The target is a bacterial MIP18 family-like domain-containing protein: MDTVIRNKLAAVLDRVKDPENGMPVSEMGLVAGIKYKDAAHLFEIYFYPAEGAKACCVLLQMNAYSTMEKLIKEEMGKEFPYDKVIFKTA

The starting design is a 63-residue minibinder: QQIVEVVWSKAENGNFAEIDVKLPDGDSLLLFLPRSELREDNIEEQLRAMGIDVNVKVKLKEQ

Predicted complex (target, then binder):
């Protein structure tokens, strides 16, 4: 993955916080990976399923996932204004 | 069986390794695993969970 893109992704995951406890997404263990489809200008952001969550990711409600998706998508749009973002569960 | 070579780097401020994966189809992929789980079998499992071909073999390289 291009170094500029990789650095921007890291910055997004550090800036976005869990509104309940202030923990950055990068520390929650929520995001399993990010796939970039260059020809489609598309980021696919994969979450761990709730039962398989790593690290500090505790019980997530459906509303909690949609809140995190909204926050991540907003910050991604600031760094990547011409790319699309979709979310998937790993 | 497909061999996938991966390069990992230390995340600046986290307990997570960032793993840059070169896919045969040319798409870019970045994985996040806890550093304590940075093993080839765990990486292979995560790739399968993200829809990568189940017949991949991972070889780790430190950057």
């Amino acid at each position: 993955m291009d170094t500029v893109i990789r650095n921007k992704l890291a910055a997004v995951l550090d800036r976005v916080k869990d509104p309940e406890n202030g923990m950055p997404v990068s520390e929650m263990g929520l995001v399993a990976g990010i796939k970039y489809k260059d020809a489609a200008h598309l980021f696919e952001i994969y979450f761990y399923p709730a039962e398989g969550a790593k690290a500090c990711c505790v019980l997530l409600q459906m509303n909690a996932y949609s809140t995190m998706e909204k926050l991540i998508k907003e910050e991604m749009g600031k760094e990547f204004p011409y790319d699309k973002v979709i979310f998937k569960t790993a | 069986q497909q061999i996938v070579e991966v390069v990992w780097s230390k995340a600046e401020n986290g307990n997570f390794a960032e793993i840059d994966v070169k896919l045969p189809d040319g798409d870019s992929l970045l994985l996040f695993l806890p550093r304590s789980e940075l093993r080839e079998d765990n990486i292979e499992e995560q790739l399968r969970a993200m829809g990568i071909d189940v017949n991949v073999k991972v070889k780790l390289k430190e950057q």

The site centres on a target strand running from A32 to K37. The binder's third strand pairs with it through backbone hydrogen bonds, from binder S28, L30 and F32 to target Y36, I34 and A32. Target M1, R6 and L13 flank this pairing, and the binder's helix lies against target Y46, Y48 and A90.

All structures and changes in binding described here are computed, not measured. Each variant carries mutations in the binder and is compared with the template, the best design so far.

With N13H, Q46L and M50I, predicted affinity rises. L46 gives up glutamine's hydrogen bonds to target A32 and Y48 and only grazes them, while I50 stays against target Y46 but leaves G33. H13 has no steady contact, and binder F16 now reaches target K54. Leucine may suit this largely nonpolar patch, but no mutation can be credited alone. This variant becomes the template.

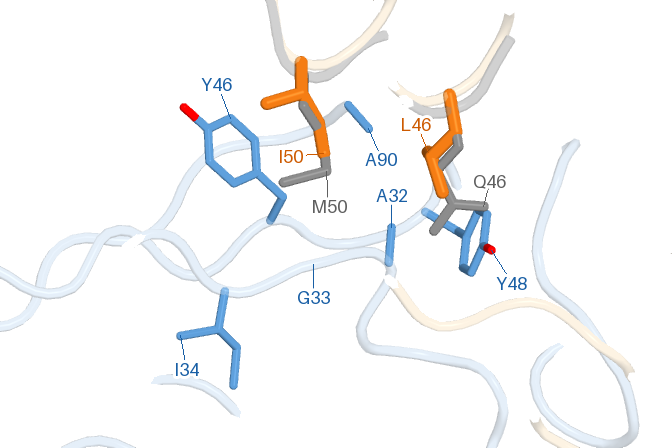
M50I and Q46L near target A32, Y46 and Y48, with old side chains gray, new ones orange and target residues blue. Each close-up shows one of several predicted models, with close polar atoms joined by dashes; some don't hold up in repeat predictions, and the text doesn't count them.

Combining D27F, L30D and F32L makes the modelled interaction much weaker. L32 keeps its backbone hydrogen bonds but loses the ring's contacts with target L13 and V31 through I34, probably leaving a hydrophobic hollow underfilled. D30 gains a salt bridge to target R6 as binder D20 loses one, and F27 leaves target K35.

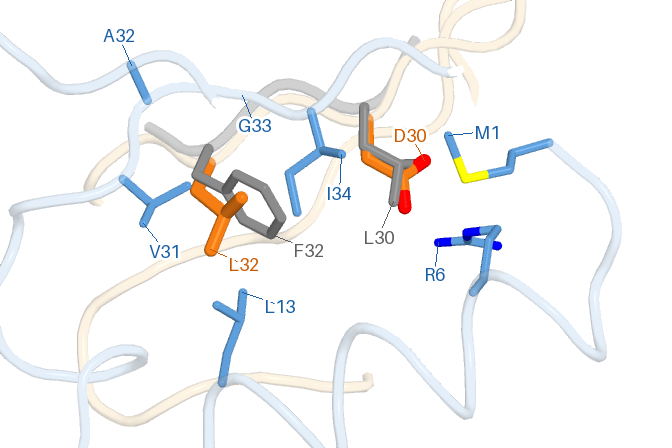
F32L and L30D with target R6, L13, V31 and I34.

The variant carrying S28L, L33R and E37L is far less likely to bind, by the model. Position 28 loses its backbone hydrogen bond to target Y36, suggesting a frayed strand pairing, and L37 cannot keep glutamate's salt bridge to target K54. R33 gains a hydrogen bond to the backbone of target E27, apparently too little compensation.

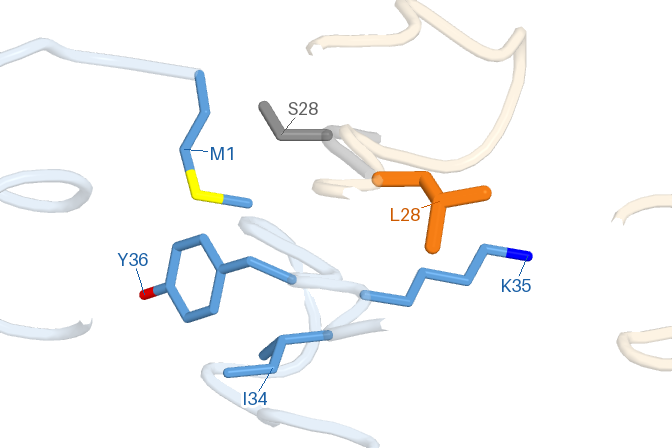
S28L beside target M1, K35 and Y36.

E18R, L30V and I50V are predicted to be tolerated, with no clear gain, so the template stays. R18 replaces a salt bridge to target R6 with a like charge, which suggests that this bridge is dispensable. V30 keeps its backbone bond to target I34, and V50 still meets target Y46; both remain hydrophobic.

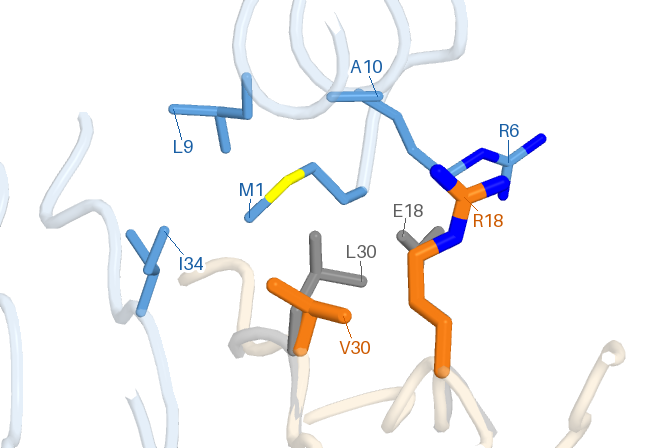
L30V and E18R near target M1, R6 and I34.

The pair S28T and V56W is predicted to be advantageous and is carried forward. Like serine, T28 rests against target M1 and bonds to the backbone of target Y36, while W56 makes no steady contact. Binder L23 and E37 settle against target K35 and K54, respectively. Threonine's preference for strands may help, although the contacts do not establish a cause.

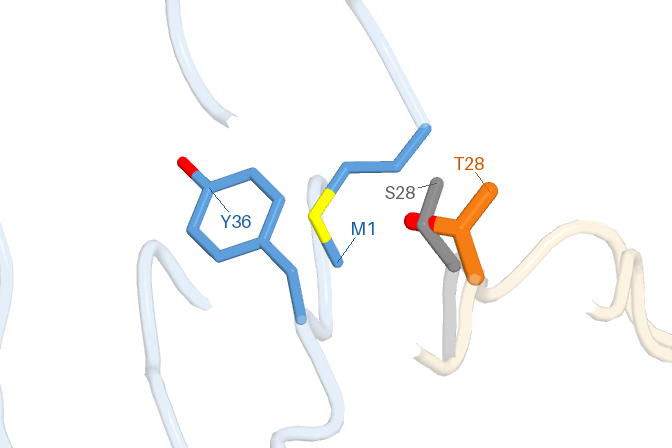
S28T beside target M1 and Y36.

With K10P, N15K, I19V and L29I, the modelled interaction gets stronger, giving a new template. I29 retains leucine's contact with target K35, K15 just brushes target C56, and P10 and V19 have no steady partner. Elsewhere, binder H13 gains hydrogen bonds to target D14 and S26, and binder D27 a salt bridge to target K35. The benefit may therefore be indirect, perhaps through repositioning of the H13 loop.

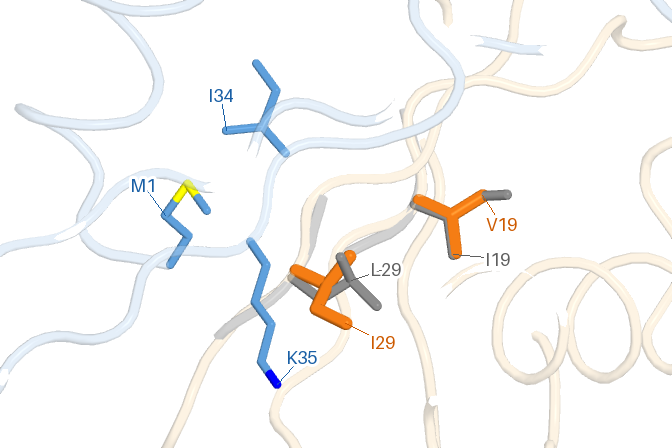
L29I and I19V with target M1, I34 and K35.

Predicted affinity falls with A49S and K57P. S49 still touches target A90, but places a hydroxyl against a methyl group, and serine favors helices less than alanine does. P57 makes no steady contact, though proline could disturb the binder's fourth strand. Binder F16 also leaves target A55.

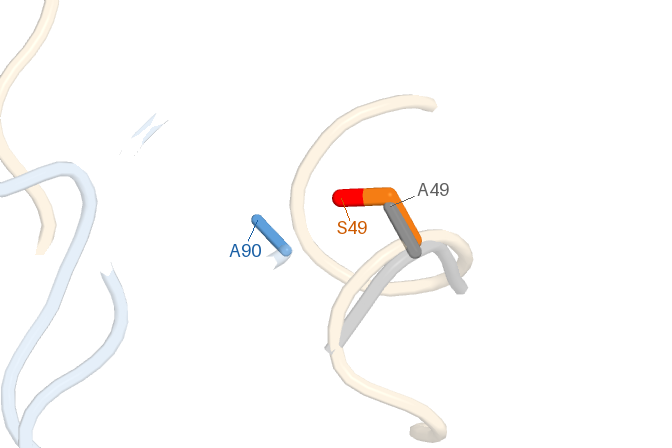
A49S beside target A90.

I29V with L46E is predicted to be damaging. V29 maintains contact with target K35, and E46 adds a hydrogen bond to target Y48. Stripping water from a carboxylate may cost more than that bond returns, and binder H13 loses its bonds to target D14 and S26.

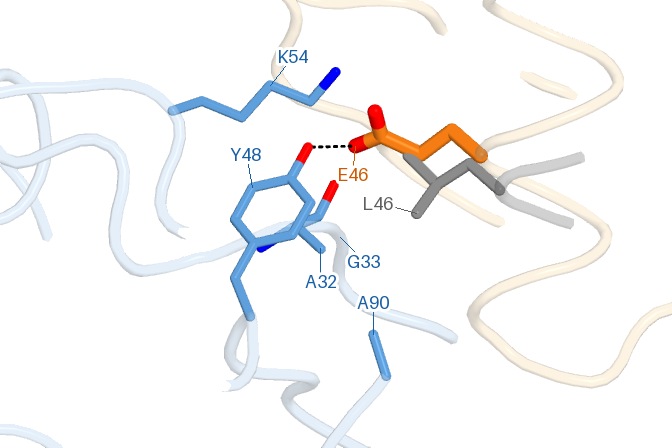
L46E near target A32, Y48 and K54.

For D27P and L31Q, predicted affinity falls sharply. P27 loses the salt bridge to target K35 and the contact with K37, and it lacks the backbone NH that strands use for pairing. Q31, like leucine, only skims target A32 and G33, so any harm there may arise within the binder. Binder H13 again loses its hydrogen bonds.

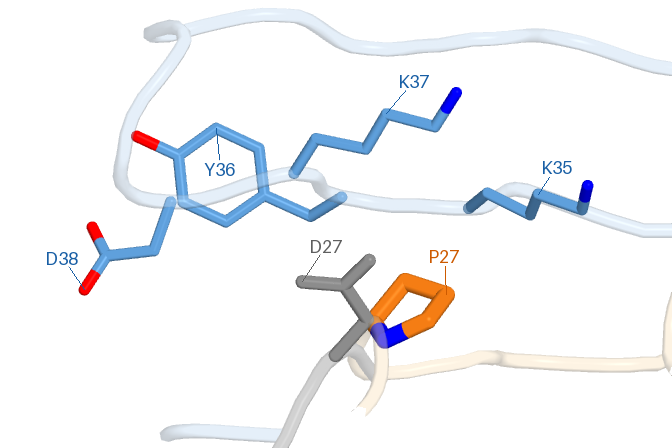
D27P beside target K35, Y36 and K37.

Together, F16I, D27S and L30R weaken the modelled interaction, and the binder adopts a different pose. I16 moves from target G29, K54 and A55 to R6, A10 and L13, while S27 has no steady contact. R30 pairs with target Y36 instead of I34 and forms a salt bridge to target D38. Repulsion between this arginine and target R6 may encourage the shift.

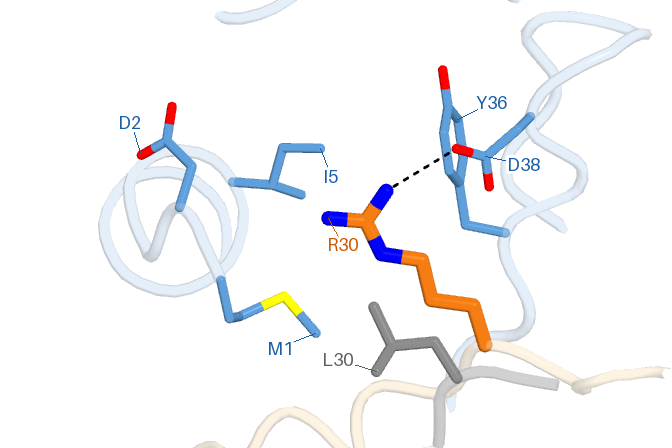
L30R near target M1, Y36 and D38, with the old binder laid onto the new pose.

S9P, F16M and L23I leave the binder far less likely to bind, by the model. P9 loses serine's hydrogen bond to target R6, and I23 loses a faint contact with target K35. M16 keeps target G29 but not K54 or A55, suggesting that a flexible chain covers this surface less well than a ring.

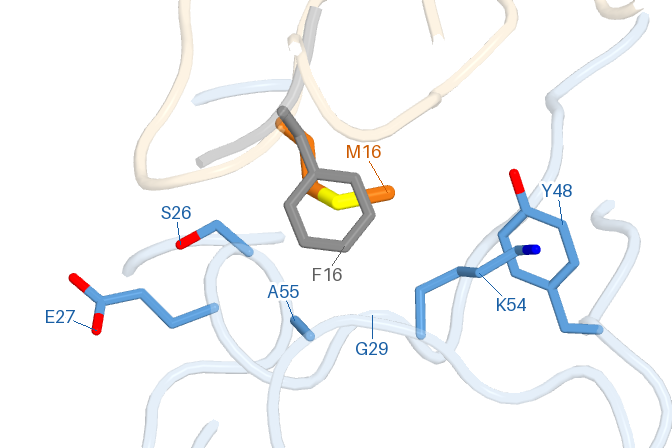
F16M near target G29, K54 and A55.

The combination S9E, H13Y and L31S is predicted to be severely damaging. E9 gains a salt bridge to target R6, but binder E18 loses its own. The larger Y13 makes none of histidine's contacts with target D14, S26 and E27. S31 bonds to the backbone of target A32, yet may sacrifice hydrophobic support within the binder.

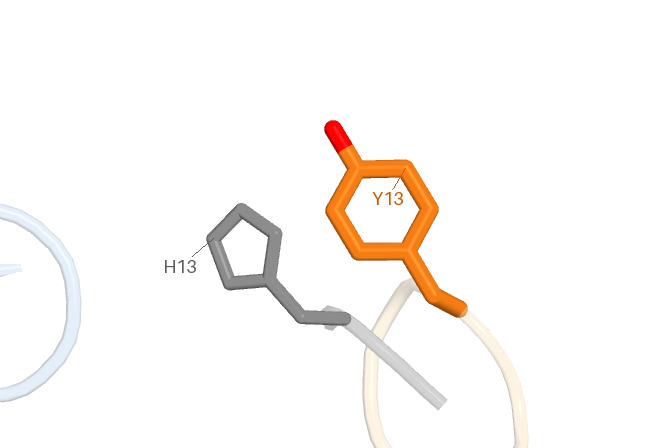
H13Y with the old binder laid onto the new pose, and no target residue near enough to draw.

The modelled interaction gets much weaker with D27S and L46A. S27 still touches target K37 but loses K35, salt bridge included, and A46 appears too short to reach target Y48. Contacts thus thin at two separate places, and either or both could be responsible.

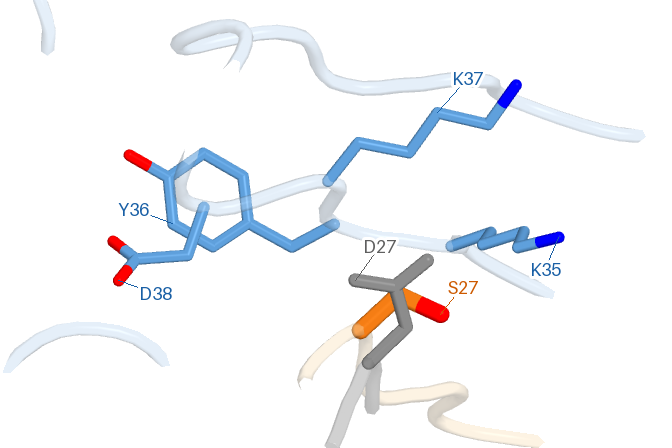
D27S beside target K35 and K37.

Q2P and K22D leave predicted affinity essentially unchanged and are not carried forward. Position 2 has no steady target contact before or after. D22 adds a hydrogen bond to the backbone of target M1, which may be worth little at a chain end.

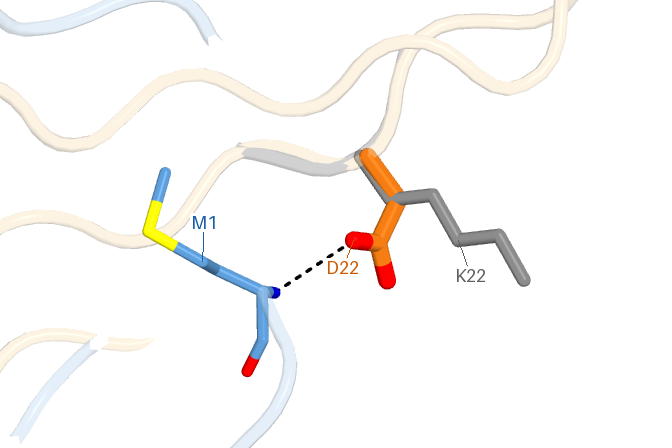
K22D beside target M1.

With T28L and L31W, predicted affinity drops steeply. L28 keeps its contact with target M1 and its backbone bond to target Y36, and W31 presses against target A32 and G33. However, the pose shifts and binder H13 loses its contacts with target D14, S26 and E27. The added bulk probably displaces the binder.

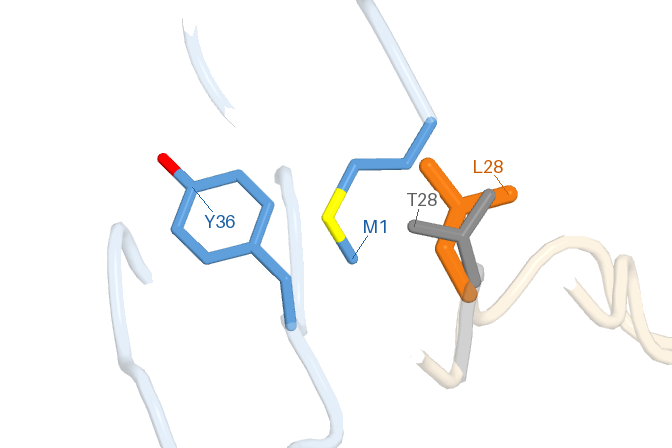
T28L beside target M1 and Y36.

A variant with D27V, L30N, F32Y and A49M is less likely to bind, by the model. V27 loses the salt bridge to target K35, and M49 additionally reaches target P49. N30 and Y32 retain most of the old contacts but bring polar groups to largely nonpolar surroundings, a plausible cost. Binder S9 and H13 lose their hydrogen bonds.

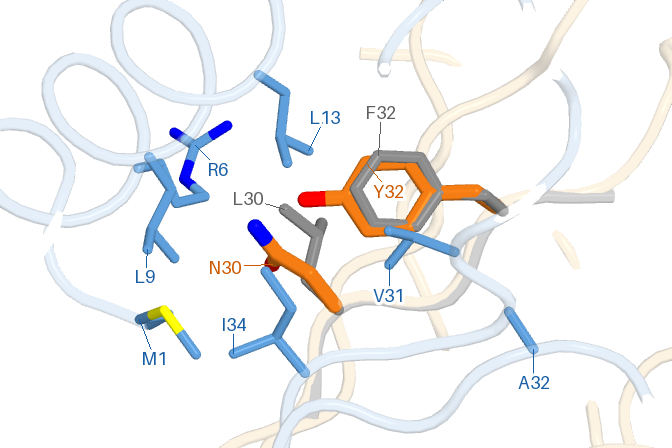
F32Y and L30N with target R6, L13, V31 and I34.

L33I and I50M are predicted to be neutral, and the template stands. I33 grazes target Y48 as leucine did, while M50 lies against target G33 and Y46. The salt bridge between binder D27 and target K35 disappears without a net penalty, so it is probably not essential by itself.

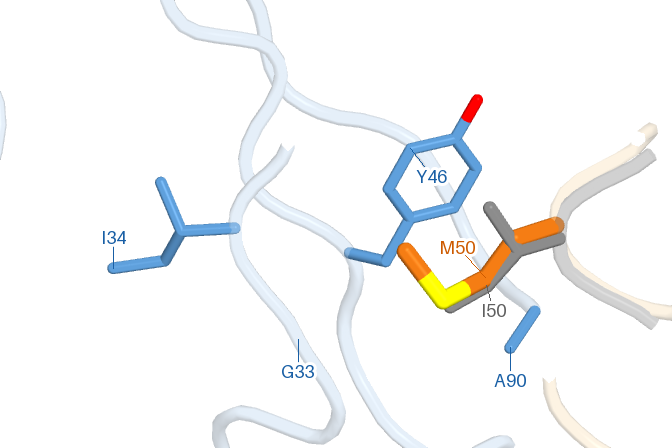
I50M near target G33 and Y46.

The best design carries K10P, N13H, N15K, I19V, S28T, L29I, Q46L, M50I and V56W, and its modelled interaction is much stronger than that of the starting design: QQIVEVVWSPAEHGKFAEVDVKLPDGDTILLFLPRSELREDNIEELLRAIGIDVNWKVKLKEQ

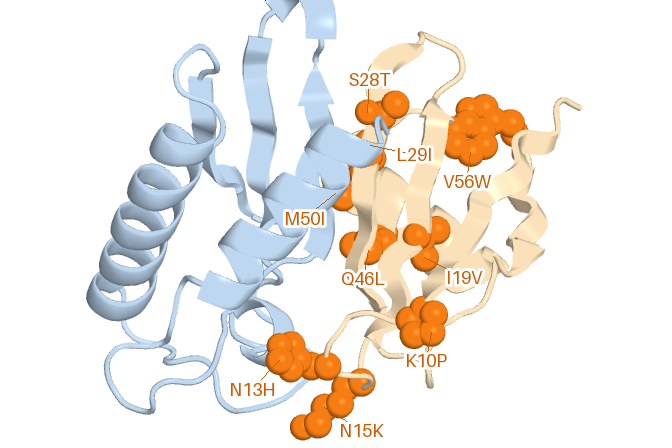
The final complex, with the target pale blue, the binder pale orange and side chains that differ from the start as orange spheres.

Because mutations were made in groups, preferences at single positions remain inferences. The predictions favor a binder strand paired through positions 28, 30 and 32 with target Y36, I34 and A32. Along it they favor a small side chain such as threonine at 28, leucine or valine at 30, and phenylalanine at 32 against target L13 and V31. Every variant replacing binder D27, near target K35 and K37, or binder L31, despite its slight contact, is predicted to bind less well.

Around the strand, the predictions favor binder F16 across target G29, K54 and A55, and binder H13 beside target D14 and S26. In the helix, they favor leucine at 46 against target Y48, alanine at 49 against target A90, and isoleucine, valine or methionine at 50 against target Y46. They disfavor variants with leucine at 28, polar groups at the hydrophobic positions, or proline at 9, 27 or 57, and give no clear reward for new salt bridges to target R6.